Interviewer: The target is a bacterial carrier domain-containing protein, possibly just one domain of it: MAISSETENRVLRVIAANVAEIMPNVDASAVSIDGRLADYGCNSIDRADIVWKTLEDLQLEIPVVEFSGVSDIRGLTELLCRHLEAR

The starting binder is a nanobody: QVQLQESGGGLVQPGGSLRLSCAASGFTFSDSPMSWVRQAPGEGREWVSYINSDGSRKYYARSVKGRFTIARDNVKNTLYLLMDSLKSDDTAVYYCARVRFEDLLDGAYEHWGQGTQVTVSS

This is the structural model for those sequences.
């Protein structure tokens, strides 16, 4: 699967913006694709809120089972990019 | 053990409305974010809507935003989906699900019920 860097950058920007919106002490610029949401102080409720807000912002409908095995922001970004590019 | 029981589905004409309910037991409902997902014939299960534990945050898939409303009653341990302006594309089995993201995206969703069939046909 080929994922363009433009799509990857778009998705990461949306994820980072949502982290910063839900976690007021986190700057969006500090969010790394190689990080985990827990690294930014997100508890399980914060993480669910961030993921679902991101799905809404990107207008994605993803089978729930596909989130299994995704363990970091890079994995989330790649999953979302695959669905955006499959439209 | 966790139990989820969906109800309220049925056959409805386009433009019609339905209210789905999900009775929950076996866990602390008021501490759990919840979701509705649906599965059309030959498709995987896709998210429809999400509500956080106290109901202060609600999110919707693009295909249903503005037409569906998610709600919860933490006294009765019940999740709802109010569906208006139904279209044929909404035909699916609808499931309620307990949302679990214990690690970032270690994706272990827990349980869903048997589902309730919604059929929208002219």
């Amino acid at each position: 699967m080929a994922i363009s860097s433009e799509t990857e950058n778009r998705v990461l920007r949306v994820i980072a913006a949502n982290v910063a919106e839900i976690m007021p002490n986190v700057d969006a610029s500090a969010v790394s694709i190689d990080g985990r949401l827990a690294d930014y102080g997100c508890n399980s409720i914060d993480r669910a809120d961030i993921v679902w807000k991101t799905l809404e912002d990107l207008q994605l409908e993803i089978p729930v089972v596909e989130f299994s095995g995704v363990s970091d922001i890079r994995g989330l970004t790649e999953l979302l990019c695959r669905h955006l590019e499959a439209r | 053990q966790v139990q989820l029981q969906e109800s309220g589905g049925g056959l409805v004409q386009p433009g019609g409305s339905l209210r789905l309910s999900c009775a929950a037991s076996g866990f602390t409902f008021s501490d759990s974010p919840m979701s509705w997902v649906r599965q059309a014939p030959g498709e995987g299960r896709e998210w429809v809507s999400y509500i956080n534990s106290d109901g202060s945050r609600k999110y919707y898939a693009r295909s249903v935003k503005g037409r569906f409303t998610i709600a919860r009653d933490n006294v009765k341990n019940t999740l709802y989906l109010l569906m208006d302006s139904l279209k044929s594309d909404d035909t699916a089995v609808y499931y309620c699900a307990r949302v679990r993201f214990e690690d970032l995206l270690d994706g272990a969703y827990e349980h869903w019920g048997q589902g309730t069939q919604v059929t929208v046909s002219s």

Where do they meet?

Designer: Every structure here is predicted, and every binding outcome is computed from those structures rather than measured. Numbering runs sequentially along each chain, without an antibody scheme.

The site is largely helical. Binder Trp47, Tyr50, Tyr59 and Phe101 gather around target Trp52. The framework and CDR2 make polar contacts with target Asp49, Glu56 and Glu61, while CDR3 reaches target Arg47 and the loop around Val70.

Interviewer: Will the target be bound less tightly after Pro33Ile and Val99Ile in the binder?

Designer: Yes, less tightly, by prediction. Pro33 in CDR1 has no stable contact, and Val99 in CDR3 only grazes target Ala48 and Trp52. The variant cannot be placed reliably, so contacts don't reveal which mutation hurts. The starting design remains the baseline.

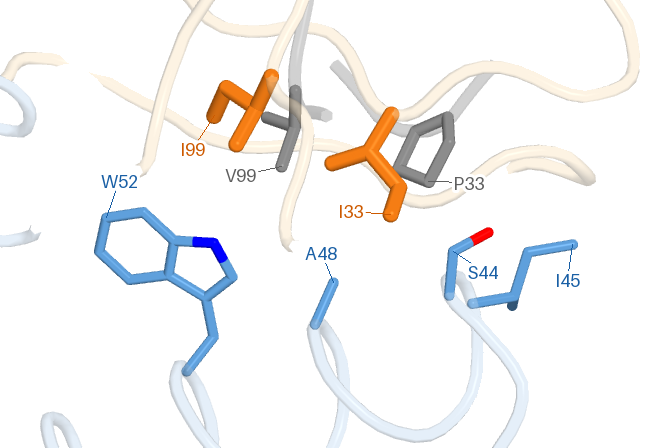
Pro33Ile and Val99Ile near target Ile45, Ala48 and Trp52, with old side chains gray, new ones orange and target residues blue. Here and below, any dashes link polar atoms that lie close in one sampled model; the description keeps to bonds found in a majority of the models.

Interviewer: Does the variant with Phe101Met and Ala108Pro bind more tightly than the baseline?

Designer: Yes, it is predicted to. In CDR3, Met101 keeps phenylalanine's backbone hydrogen bond to target Arg47 and its packing on Ala48 and Trp52, and adds packing on Arg47 and Val51. Pro108 rests against target Trp52 and Phe67, where alanine had no lasting contact. A flexible methionine and a compact ring may fit this hydrophobic patch better, though their contributions can't be separated. Both are kept.

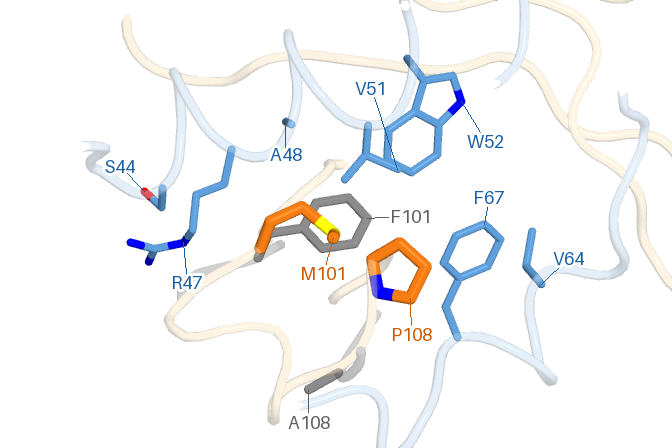
Phe101Met and Ala108Pro with target Arg47, Ala48, Val51, Trp52 and Phe67.

Interviewer: How do Tyr59Gln and Leu104Val look for binding?

Designer: Very poor; predicted binding deteriorates sharply. In the baseline, Tyr59 of CDR2 lies against target Trp52, Lys53 and Glu56, and Leu104 of CDR3 against target Val70 and Ser71. Either smaller replacement could lose packing, but the variant has no trustworthy pose to check. Both are dropped.

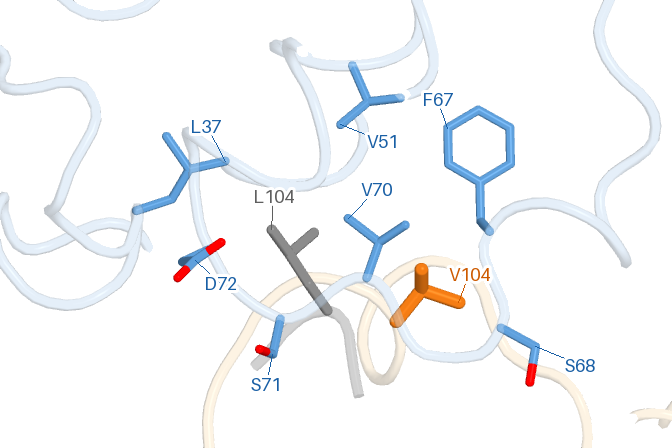
Leu104Val with target residues including Phe67, Val70 and Ser71.

Interviewer: Should Tyr59Ile and Asp103Ala go into affinity maturation?

Designer: No; they are expected to undermine binding severely, and no convincing complex emerges. Asp103 in CDR3 only brushes target Arg47 in the baseline, so I suspect the loss of Tyr59's broad ring, which a branched isoleucine may not replace.

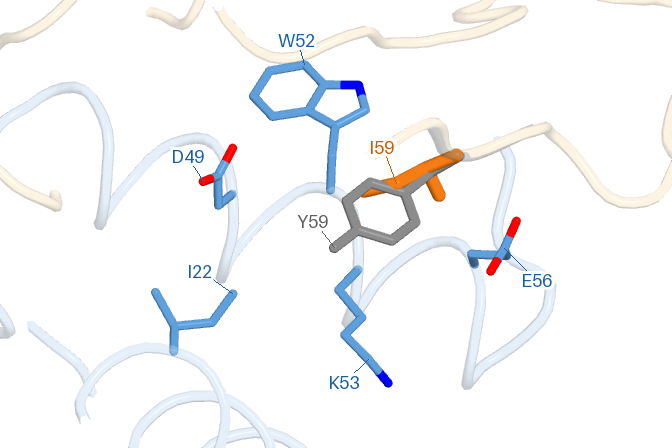
Tyr59Ile laid onto the earlier pose, with target Trp52, Lys53 and Glu56.

Interviewer: Is binding worse or better with Leu104Ile alone?

Designer: Neither; it is modelled as about unchanged. Leucine sits against target Val70 and Ser71, whereas isoleucine just skims Val70, suggesting that this packing matters little here. Leucine stays.

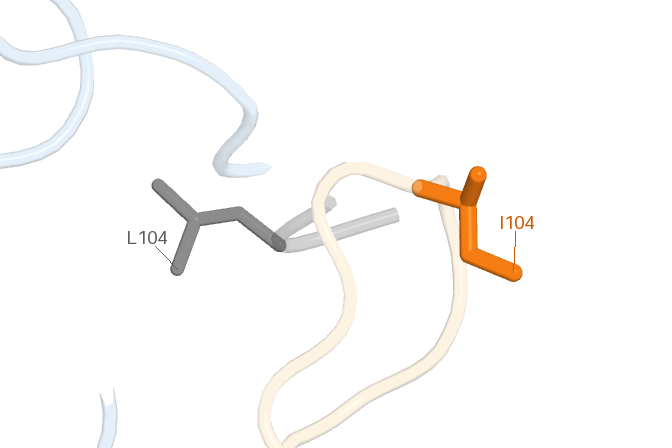
Leu104Ile, with the old binder laid onto the new pose and no target residue close enough to draw.

Interviewer: Is Tyr59Asn with Leu104Ile an upgrade?

Designer: No, a large predicted downgrade, with no dependable pose. Since Leu104Ile alone is neutral on this baseline, Tyr59Asn is the likely cause. A short amide probably cannot cover target Trp52, Lys53 and Glu56 as the ring does. The baseline stands.

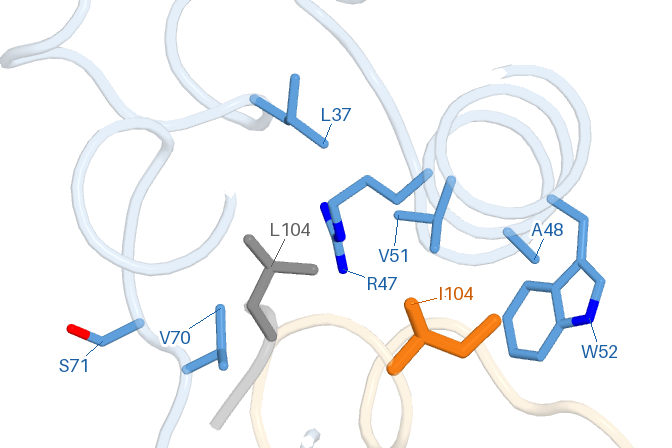
Leu104Ile laid onto the earlier pose, with target Val51, Val70 and Ser71.

Interviewer: Will the target be bound less tightly after Val99Ile by itself?

Designer: No, more tightly in the prediction, so it joins the baseline. Both side chains contact target Trp52, but isoleucine's extra carbon may fill the space better. Binder Pro33 also gains packing on target Ala48, and binder Arg57 a salt bridge with target Glu21. This points to Pro33Ile as the earlier liability, although the baseline has changed since.

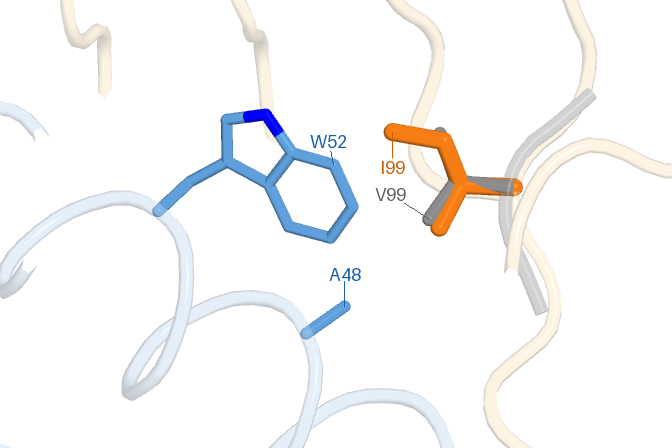
Val99Ile beside target Ala48 and Trp52.

Interviewer: Does the Leu105Glu variant bind more tightly than the baseline?

Designer: No, computed binding is essentially unchanged. Leu105 in CDR3 lightly touches target Ser68 and Gly69. Glutamate makes backbone-to-backbone hydrogen bonds with target Gly69 and Val70 and leans on Ser71. These bring no clear gain, perhaps because moving a charge away from water has a cost. It isn't adopted.

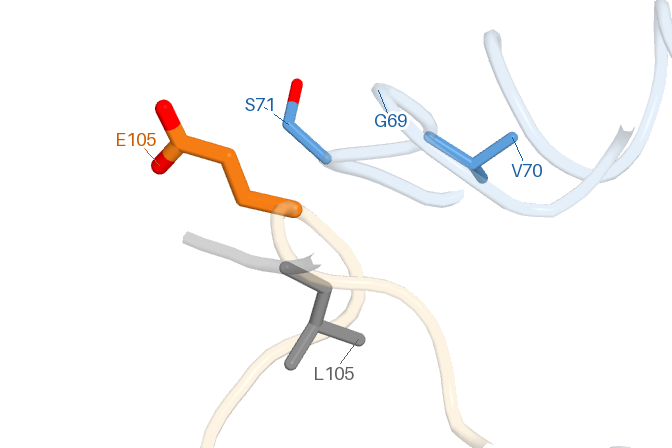
Leu105Glu with target Gly69, Val70 and Ser71, the old binder laid onto the new pose.

Interviewer: How do Asp103Asn and Tyr109Ser look?

Designer: Poor; modelled binding deteriorates. Position 103 is marginal with either side chain. Tyr109 in CDR3 covers target Trp52 and Val64, while serine holds no contact. Losing that aromatic cover is the likelier cause, even though binder Pro108 now reaches target Val64. Neither is kept.

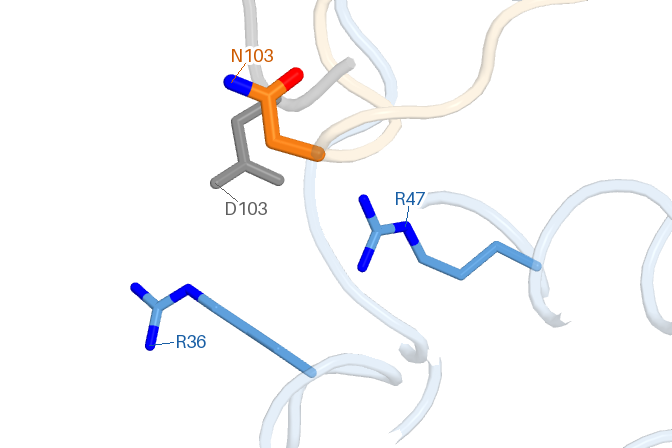
Asp103Asn near target Arg36 and Arg47.

Interviewer: Should Glu110Asp go into affinity maturation?

Designer: Optional; predicted binding seems unaffected. This CDR3 side chain shortens but keeps its charge, and neither form engages the target consistently. The baseline retains glutamate.

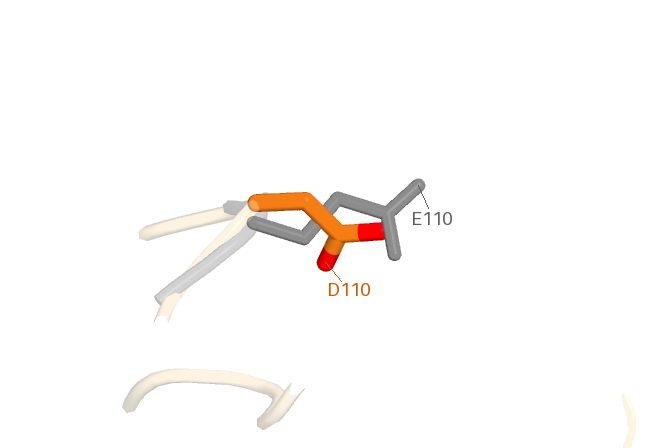
Glu110Asp, with no target residue close enough to draw.

Interviewer: Is binding worse or better with Pro33Ser and Arg100Asn?

Designer: Better, by prediction, and both are kept. Serine touches target Ile45 and Ala48 more lightly than proline does, and Asn100 in CDR3 grazes target Ser44, where arginine had no stable contact. New backbone hydrogen bonds link binder Met101 to target Ser44 and binder Leu104 to target Gly69. The pair may let CDR3 settle more favorably, but neither can be credited alone.

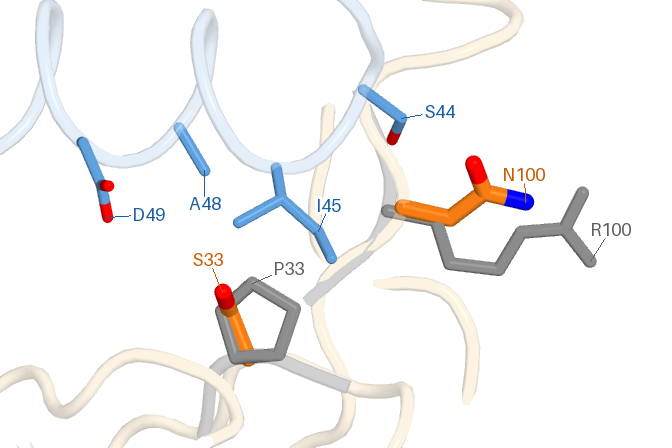
Pro33Ser and Arg100Asn with target Ser44, Ile45, Ala48 and Asp49.

Interviewer: Is Met101Phe with Leu104Ile an upgrade?

Designer: No, a steep computed downgrade. Phenylalanine packs against the same residues as methionine but loses the backbone bond to target Ser44. Ile104 adds contact with target Ser71 but loses the bond to Gly69. Binder Arg57 also leaves target Ile22, while binder Glu102 gains a backbone bond to target Arg47. The rigid ring may displace the loop, although isoleucine could matter on this baseline too. Both are dropped.

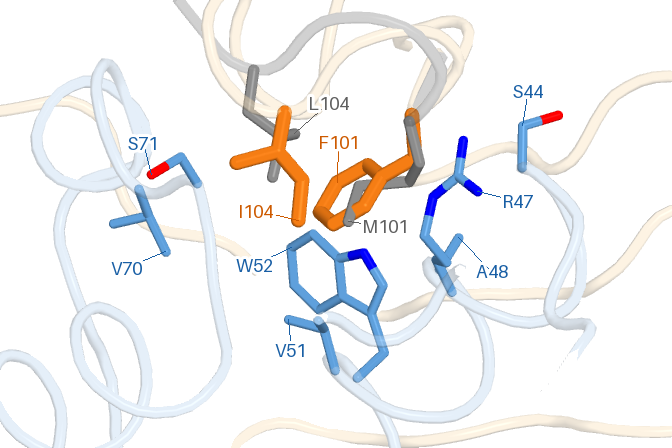
Met101Phe and Leu104Ile with target Ser44, Arg47, Val51, Val70 and Ser71.

Interviewer: Will the target be bound less tightly after Asp54Asn and Leu105Glu?

Designer: No, tighter binding is expected, and both carry forward. Position 54 in CDR2 has no steady contact either way, and position 105 keeps its backbone bond with target Gly69. Nearby in CDR2, binder Asn52 gains packing and a hydrogen bond with target Asp49. Removing a negative charge may suit this acidic region. Leu105Glu was neutral before, which hints at Asp54Asn, but on a different baseline.

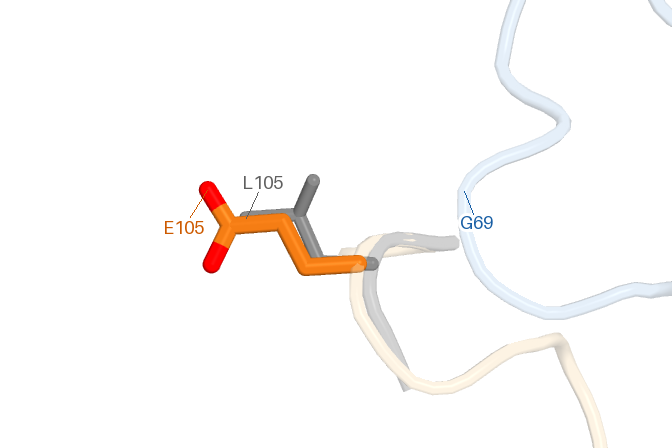
Leu105Glu beside target Gly69.

Interviewer: Does the Tyr59Trp variant bind more tightly than the baseline?

Designer: No; predicted binding is far weaker. Tryptophan still meets target Trp52, Lys53 and Glu56, but loses tyrosine's contact with Asp49. Binder Asn52 also loses target Asp49, and binder Arg57 its salt bridge with target Glu21, though binder Tyr109 gains a hydrogen bond to target Trp52. The larger ring probably disturbs its neighbors, so being aromatic seems insufficient. Tyrosine stays.

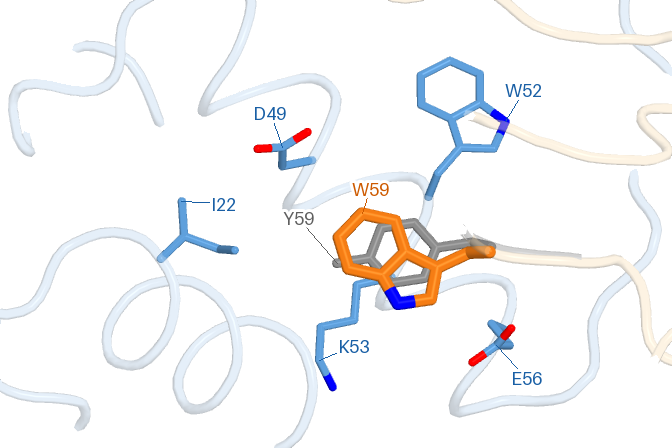
Tyr59Trp with target Ile22, Asp49, Trp52, Lys53 and Glu56.

Interviewer: How do Leu104Val and Asp106Gly look?

Designer: Poor; computed binding declines. Valine keeps the backbone bond to target Gly69 and contact with Ser71, but no longer reaches Val70. Position 106 in CDR3 only skims target Ser68 either way, and binder Asn52 loses target Asp49. Shorter reach or a loop loosened by glycine could be responsible. Neither is retained.

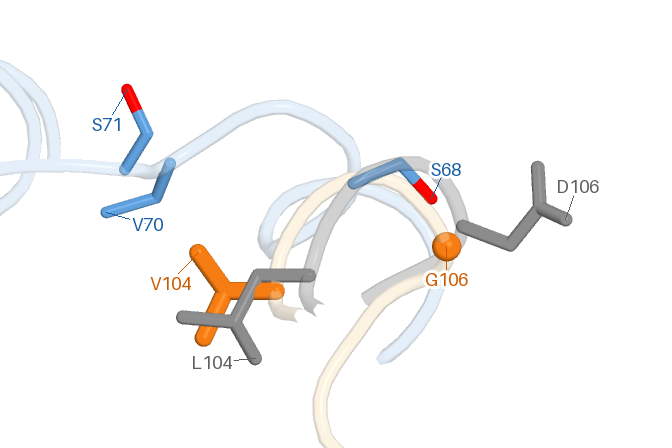
Leu104Val and Asp106Gly with target Ser68, Val70 and Ser71.

Interviewer: On the present baseline, should Glu110Asp go into affinity maturation?

Designer: Yes; here it seems to boost predicted binding, and it is kept. The contacts don't explain why. Position 110 still has no steady partner, while binder Val37 loses target Val64 and binder Asn52 loses target Asp49. Those contacts appear dispensable, and a mutation's effect can evidently depend on its background.

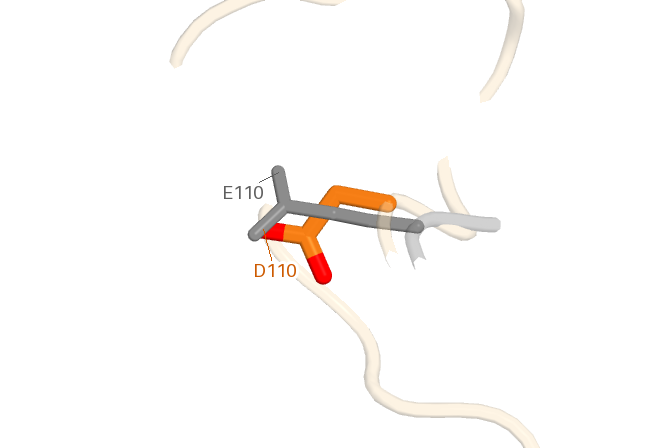
Glu110Asp, with no target residue near enough to show.

Interviewer: Which design comes out best overall?

Designer: That variant, with a confident modelled interface and far better predicted binding than the start. It carries Pro33Ser, Asp54Asn, Val99Ile, Arg100Asn, Phe101Met, Leu105Glu, Ala108Pro and Glu110Asp: QVQLQESGGGLVQPGGSLRLSCAASGFTFSDSSMSWVRQAPGEGREWVSYINSNGSRKYYARSVKGRFTIARDNVKNTLYLLMDSLKSDDTAVYYCARINMEDLEDGPYDHWGQGTQVTVSS

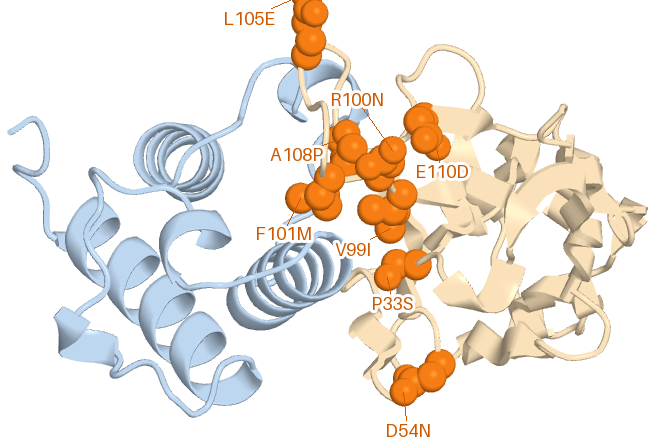
The final complex, with the target pale blue, the binder pale orange and side chains that differ from the start as orange spheres.

Interviewer: What does this target want from a binder?

Designer: The predictions favor a snug hydrophobic enclosure for target Trp52, built from binder Trp47, Tyr50, Tyr59, Ile99, Pro108 and Tyr109. Around it, the favored design keeps polar partners for the target's acids: binder Arg57 for Glu21 and Asp49, binder Lys65 for Glu56, and binder Ser63 for Glu61.

In CDR3, they favor flexible Met101 against target Ser44, Arg47 and Ala48, and a backbone at binder positions 104 and 105 that bonds to target Gly69. They argue most strongly against replacing binder Tyr59, whether with something smaller or with tryptophan. Less certainly, since these mutations come paired with others, they disfavor isoleucine at 33, phenylalanine at 101, serine at 109, and valine at 104 together with glycine at 106.